Variants of a nanobody against methylated-DNA--protein-cysteine methyltransferase

The starting design was a 120-residue nanobody (VHH), modelled against a helical face and neighbouring loops of methylated-DNA--protein-cysteine methyltransferase, a DNA repair protein from Pseudomonadota. All structures and outcomes here were predicted, not measured.

Target sequence: MKDSNELHRQILEVIALIPYGKVATYGQIAKLAGIPKHARLVGYVLKHLDQESSIPWHRVINSQGKISVIRINEKGENIQKQLLADEGIYVLNNKINLKVFSWIP

Starting nanobody: QVQLVESGGGLVQAGGSLRLSCAASGFTFSTALMAWFRRAPGKEREFVAYIYLRIGHTEYTDSVKGRFTISRDHAKNTVSLQMNSLRPEDTAVYYCAKLEVTNNNLRTYWGQGTRVTVSA

Numbering is sequential along each chain and follows no antibody scheme. Binder Leu33 in CDR1 and Tyr50 in CDR2 rested on target Leu17. Further along CDR2, Tyr52 hydrogen-bonded to target Glu13, while Arg54, Ile55 and His57 lay against target Gln10, Leu32 and Pro105, respectively. In CDR3, Val101 met target Arg9, Leu12 and Glu13, and Leu106 met target Ala16. Binder residues 104 to 106 also formed hydrogen bonds with the target loop carrying Ser53 and Ser54. Each variant was made from the running best and compared with it.

1. Tyr50Phe/Ile55Val, both in CDR2, ranked worse than the starting design. The mutations removed a hydroxyl beside target Leu17 and a methyl group beside target Leu32. The variant could not be placed reliably on the target, so its contacts were unknown, and neither mutation could be blamed individually.

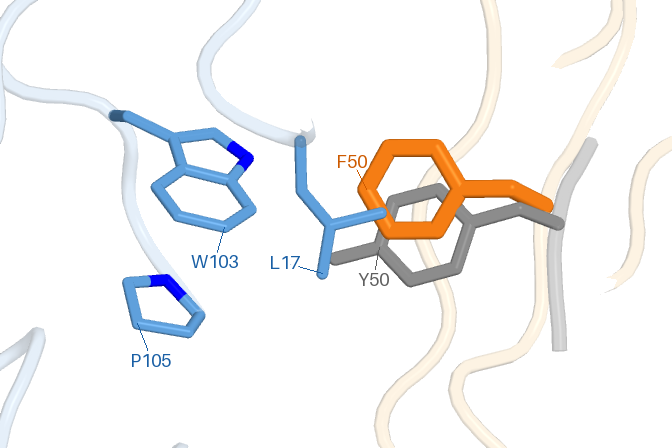
Tyr50Phe is shown with the old side chain in gray, the new one in orange, and target Leu17, Trp103 and Pro105 in blue. Each close-up shows one of several predicted models, with close polar atoms joined by dashes; the text follows the consensus of the predictions, so the two can differ.

2. Arg54Tyr in CDR2 was disfavored by the calculation. Arginine had lain against Gln10 on the target helix, and no dependable pose emerged with tyrosine. A rigid, neutral ring may have suited this polar surface less well than a flexible, positive side chain.

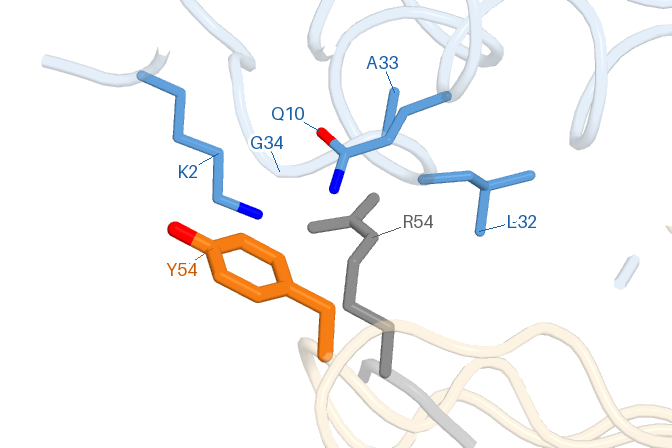
Arg54Tyr is shown with target Lys2, Gln10, Leu32, Ala33 and Gly34.

3. His57Phe/Leu106Ile came out ahead in the prediction and became the running best. In CDR2, residue 57 exchanged its contact with target Pro105 for one with Trp103. In CDR3, isoleucine kept the contact with target Ala16 and the backbone hydrogen bond to Ser54, and also reached target Ile55. Elsewhere, binder Val101 lost touch with target Arg9. Better nonpolar packing plausibly explained the gain, though the share of each mutation was unresolved.

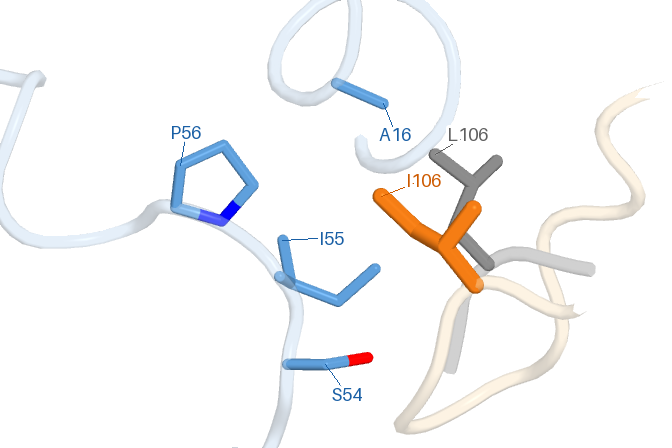
Leu106Ile is shown with target Ala16, Ser54, Ile55 and Pro56.

4. Leu99Glu in CDR3 had a negative predicted effect. Leucine had made no consistent contact with the target, and the variant had no trustworthy pose, so contacts did not explain the result. A charge near the base of CDR3 might have disturbed the loop's shape.

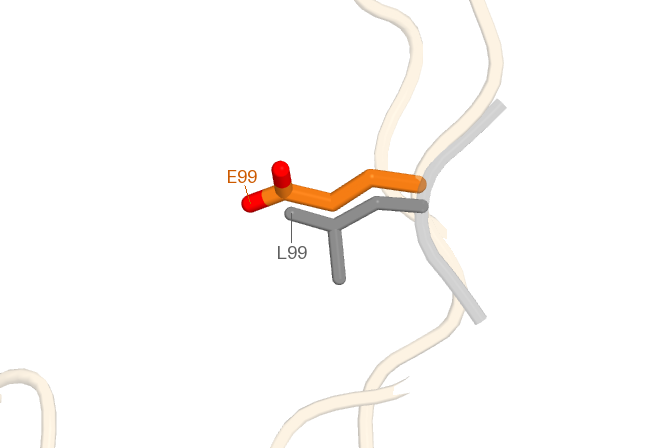
Leu99Glu is shown, with no target residue near enough to draw.

5. Tyr50Lys/Arg54His ranked far worse. In the running best, Tyr50 lay on target Leu17 and hydrogen-bonded to its backbone. Arg54 touched target Gln10 and formed a salt bridge with Glu13, despite the like charge of target Arg9 nearby. With both CDR2 side chains replaced, the binding geometry became uncertain. Losing the aromatic ring, the salt bridge or both could have been responsible.

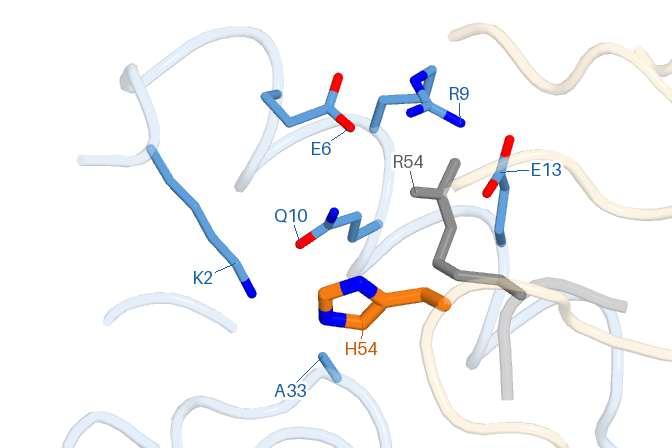
Arg54His is shown with target residues including Glu6, Arg9, Gln10 and Glu13.

6. With Val101Asn in CDR3, predicted affinity fell sharply. Valine had nestled against Leu12 and Glu13 on the target helix, whereas the variant gave no reliable pose. An amide needs hydrogen-bond partners when it leaves water, and it was probably a poor substitute against leucine and the carbon stem of glutamate.

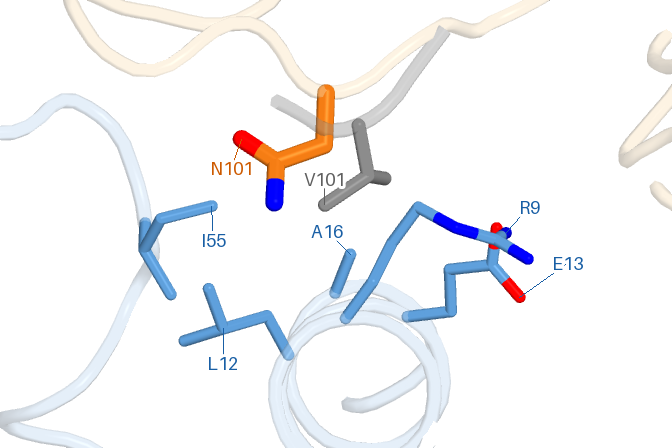
Val101Asn is laid onto the earlier design's pose, with target Arg9, Leu12, Glu13, Ala16 and Ile55.

7. The calculation strongly disfavored Tyr52Ile. This CDR2 tyrosine had hydrogen-bonded to target Glu13 while lying across Glu13 and Leu17. Isoleucine offered neither the hydroxyl nor the broad ring, a likely reason for the loss, although the variant's placement was too uncertain to confirm it.

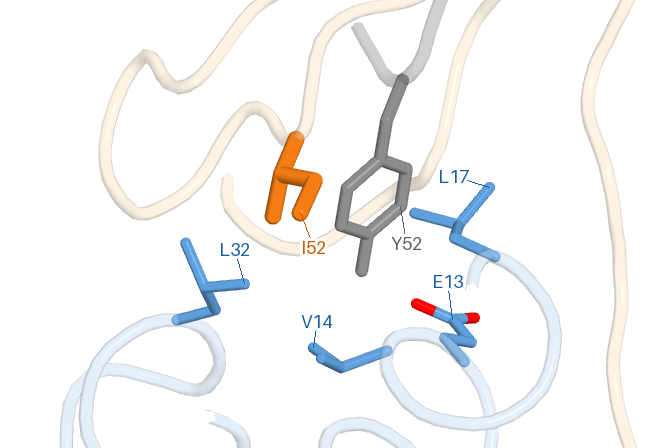
Tyr52Ile is shown with target Glu13, Val14, Leu17 and Leu32.

8. Asn103Gly in CDR3 came out behind in the prediction. Asparagine had only grazed target His8, Leu12 and Leu49, and glycine retained just a faint contact with Leu12. Such marginal contacts explained little; the extra flexibility of glycine may have loosened the loop.

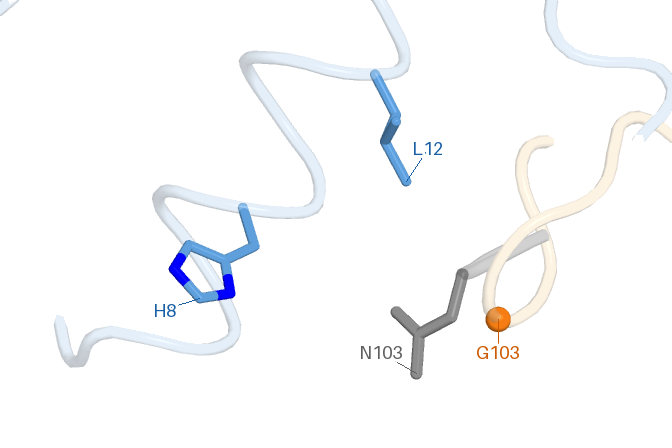
Asn103Gly is shown with target His8 and Leu12.

9. Arg54Gln had a large negative predicted effect. Glutamine was still polar and fairly long, but it could not reproduce arginine's salt bridge to target Glu13. No convincing pose was obtained. The result suggested that arginine's charge and reach were worth more than any relief from repulsion by target Arg9.

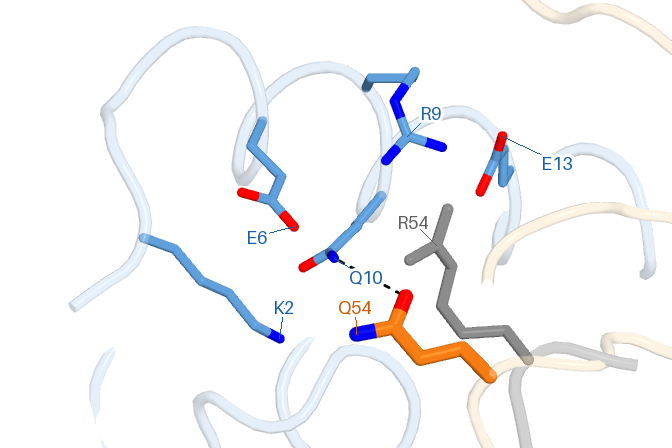
Arg54Gln is shown with target Lys2, Glu6, Arg9, Gln10 and Glu13.

10. Phe57Leu ranked far better and was carried forward alongside Ile106. Phenylalanine had leaned on target Trp103, whereas leucine engaged both Trp103 and Pro105 in the loop at the end of the target chain. The smaller, branched side chain apparently fitted against these nonpolar rings better than a flat aromatic group did.

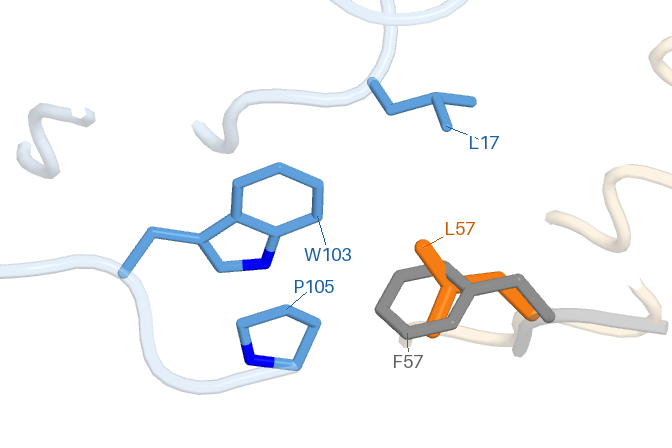
Phe57Leu is shown with target Leu17, Trp103 and Pro105.

11. Leu57Tyr came out far behind in the prediction. Tyrosine kept the contact with target Trp103 and reached Leu32, but gave up Pro105. As with phenylalanine, a large ring seemed unable to settle against Trp103 and Pro105 together.

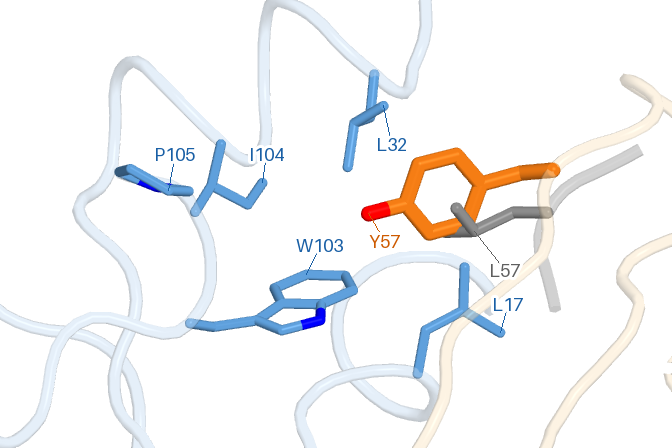
Leu57Tyr is shown with target Leu17, Leu32, Trp103, Ile104 and Pro105.

12. With Gly56Asp in CDR2, predicted affinity rose, and Asp56 joined Leu57 and Ile106 in the running best. Neither glycine nor aspartate made a lasting contact with the target, so the contacts left the gain unexplained. An effect on loop conformation or overall charge was possible.

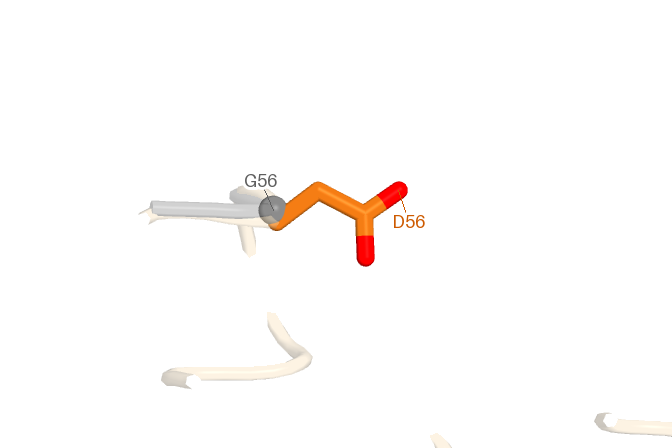
Gly56Asp is shown, with no target residue near enough to draw.

13. Val101Lys was heavily disfavored by the calculation. Valine had still been seated on target Leu12 and Glu13, and the lysine variant could not be positioned with confidence. A possible charge pairing with Glu13 evidently did not compensate. Together with Val101Asn, this pointed to a preference for a compact, nonpolar side chain.

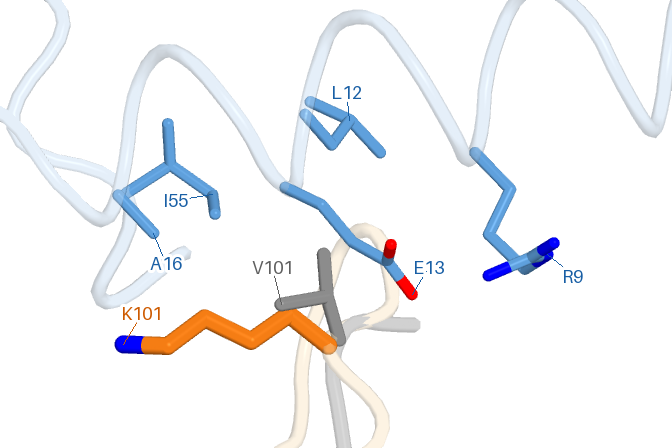
Val101Lys is shown with target Arg9, Leu12, Glu13, Ala16 and Ile55.

14. Tyr52Phe/Arg54Leu ranked far worse. Phenylalanine stayed against target Glu13 and Leu17 and added Val14, but lost the hydrogen bond to Glu13. Arg54 had by now formed salt bridges with target Glu6 and Glu13; leucine lost these while keeping Gln10 and reaching Ala33. Added nonpolar contact apparently could not replace the polar interactions, although the cost of Tyr52Phe alone remained unknown.

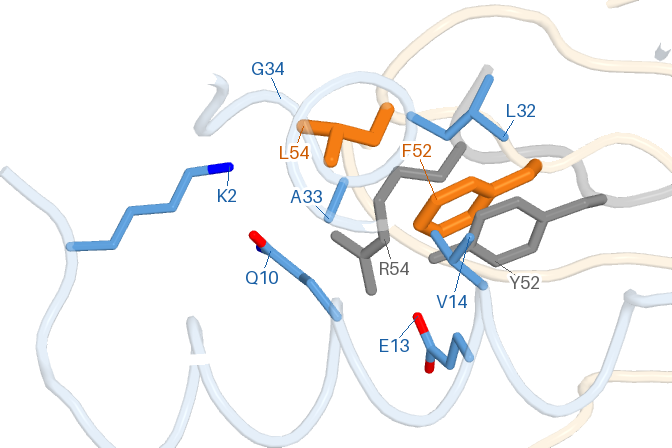
Tyr52Phe/Arg54Leu is shown with target residues including Gln10, Glu13, Val14 and Ala33.

15. With Arg54His alone, predicted affinity fell steeply. Histidine made a hydrogen bond to target Gln10, but the salt bridges to Glu6 and Glu13 disappeared. Histidine is shorter than arginine and mostly neutral. Its result agreed with those for tyrosine and glutamine, suggesting that this acidic stretch of helix called for a long, positive side chain.

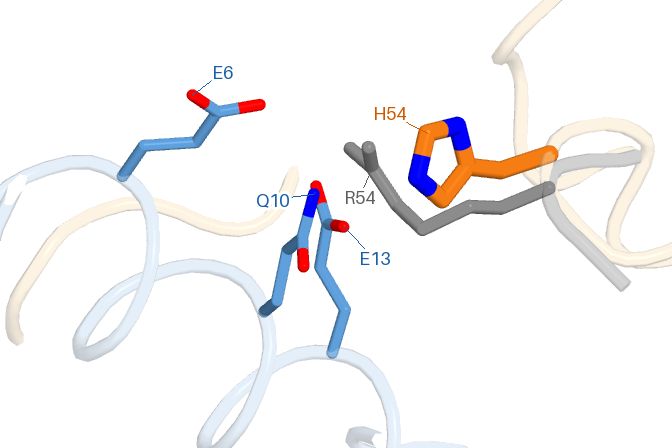
Arg54His is shown with target Glu6, Gln10 and Glu13.

16. Asn104Thr/Ile106Thr in CDR3 had a strongly negative predicted effect. Asn104 had lain against target Asp50 and hydrogen-bonded to its side chain and backbone; threonine kept only the backbone hydrogen bond to target Ser53. At position 106, the backbone bond to target Ser54 and the packing against target Ile55 dwindled to glancing contacts. The pair appeared to loosen the hold on this target loop.

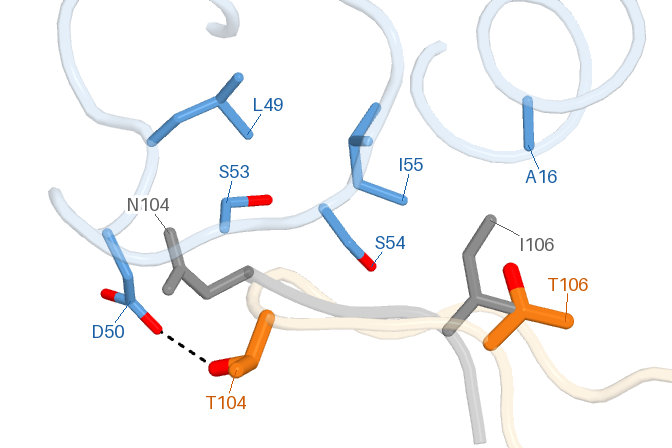
Asn104Thr/Ile106Thr is shown with target Ala16, Leu49, Asp50, Ser53, Ser54 and Ile55.

17. Ile55Glu in the binder's CDR2 came out far behind in the prediction. Both side chains merely brushed target Leu32, but in the variant, binder Leu57 lost its contacts with target Trp103 and Pro105. The cost therefore seemed indirect: a negative charge next to binder Asp56 and near a nonpolar surface may have shifted the loop.

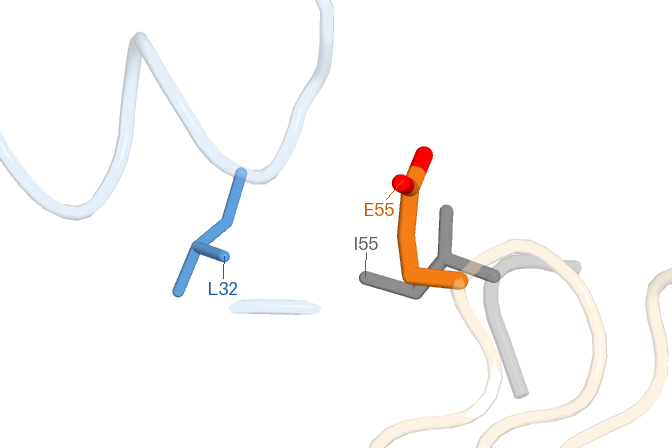
Ile55Glu is shown with target Leu32.

18. Ile106Thr alone ranked worse. Threonine kept the backbone hydrogen bond to target Ser54 and added a side-chain bond to it, but no longer lay against target Ile55. The nonpolar contact was probably the more valuable. Because the loss was smaller than in variant 16, Asn104Thr had likely added a penalty there.

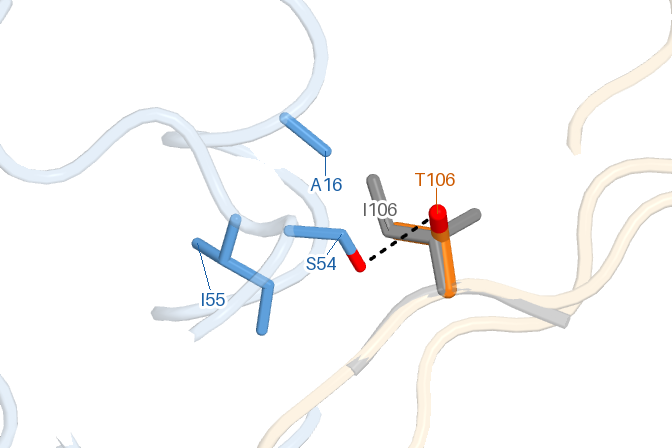
Ile106Thr is shown with target Ala16, Ser54 and Ile55.

The best design overall was variant 12, which differed from the start by Gly56Asp/His57Leu/Leu106Ile. It ranked far better than the starting design, and its interface was predicted with confidence.

Final nanobody: QVQLVESGGGLVQAGGSLRLSCAASGFTFSTALMAWFRRAPGKEREFVAYIYLRIDLTEYTDSVKGRFTISRDHAKNTVSLQMNSLRPEDTAVYYCAKLEVTNNNIRTYWGQGTRVTVSA

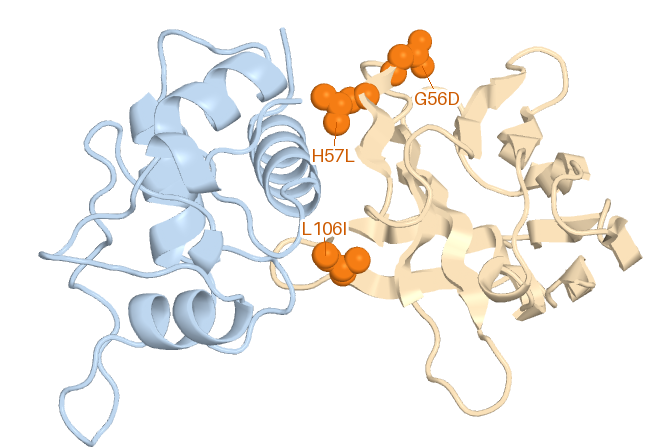
The whole final complex is shown with the target in pale blue, the binder in pale orange and the side chains that differ from the start as orange spheres.

Along the target helix, the predictions favored a mix of polar anchors and nonpolar cover. Binder Arg54 supplied a long, positive side chain for target Glu6 and Glu13. Binder Tyr52 and Tyr50 hydrogen-bonded to target Glu13 and the Leu17 backbone, respectively, and joined binder Leu33 in covering Leu17. A compact, nonpolar Val101 suited target Leu12 and Glu13.

At the target's loops, the predictions favored leucine at binder position 57 against Trp103 and Pro105; nearby, binder Glu59, which was never varied, touched target Pro19 and hydrogen-bonded to Trp103. In CDR3, the amides of Asn104 and Asn105 bonded to target Asp50 and Ser54, respectively, and a nonpolar Ile106 met target Ile55. Aspartate was preferred to glycine at binder position 56, without a steady contact.

The changes to avoid, according to the predictions, were neutral replacements for binder Arg54, isoleucine at 52, large aromatic rings at 57, polar or charged residues at 101, glutamate at 55 or 99, glycine at 103, and threonine at 106 and probably 104.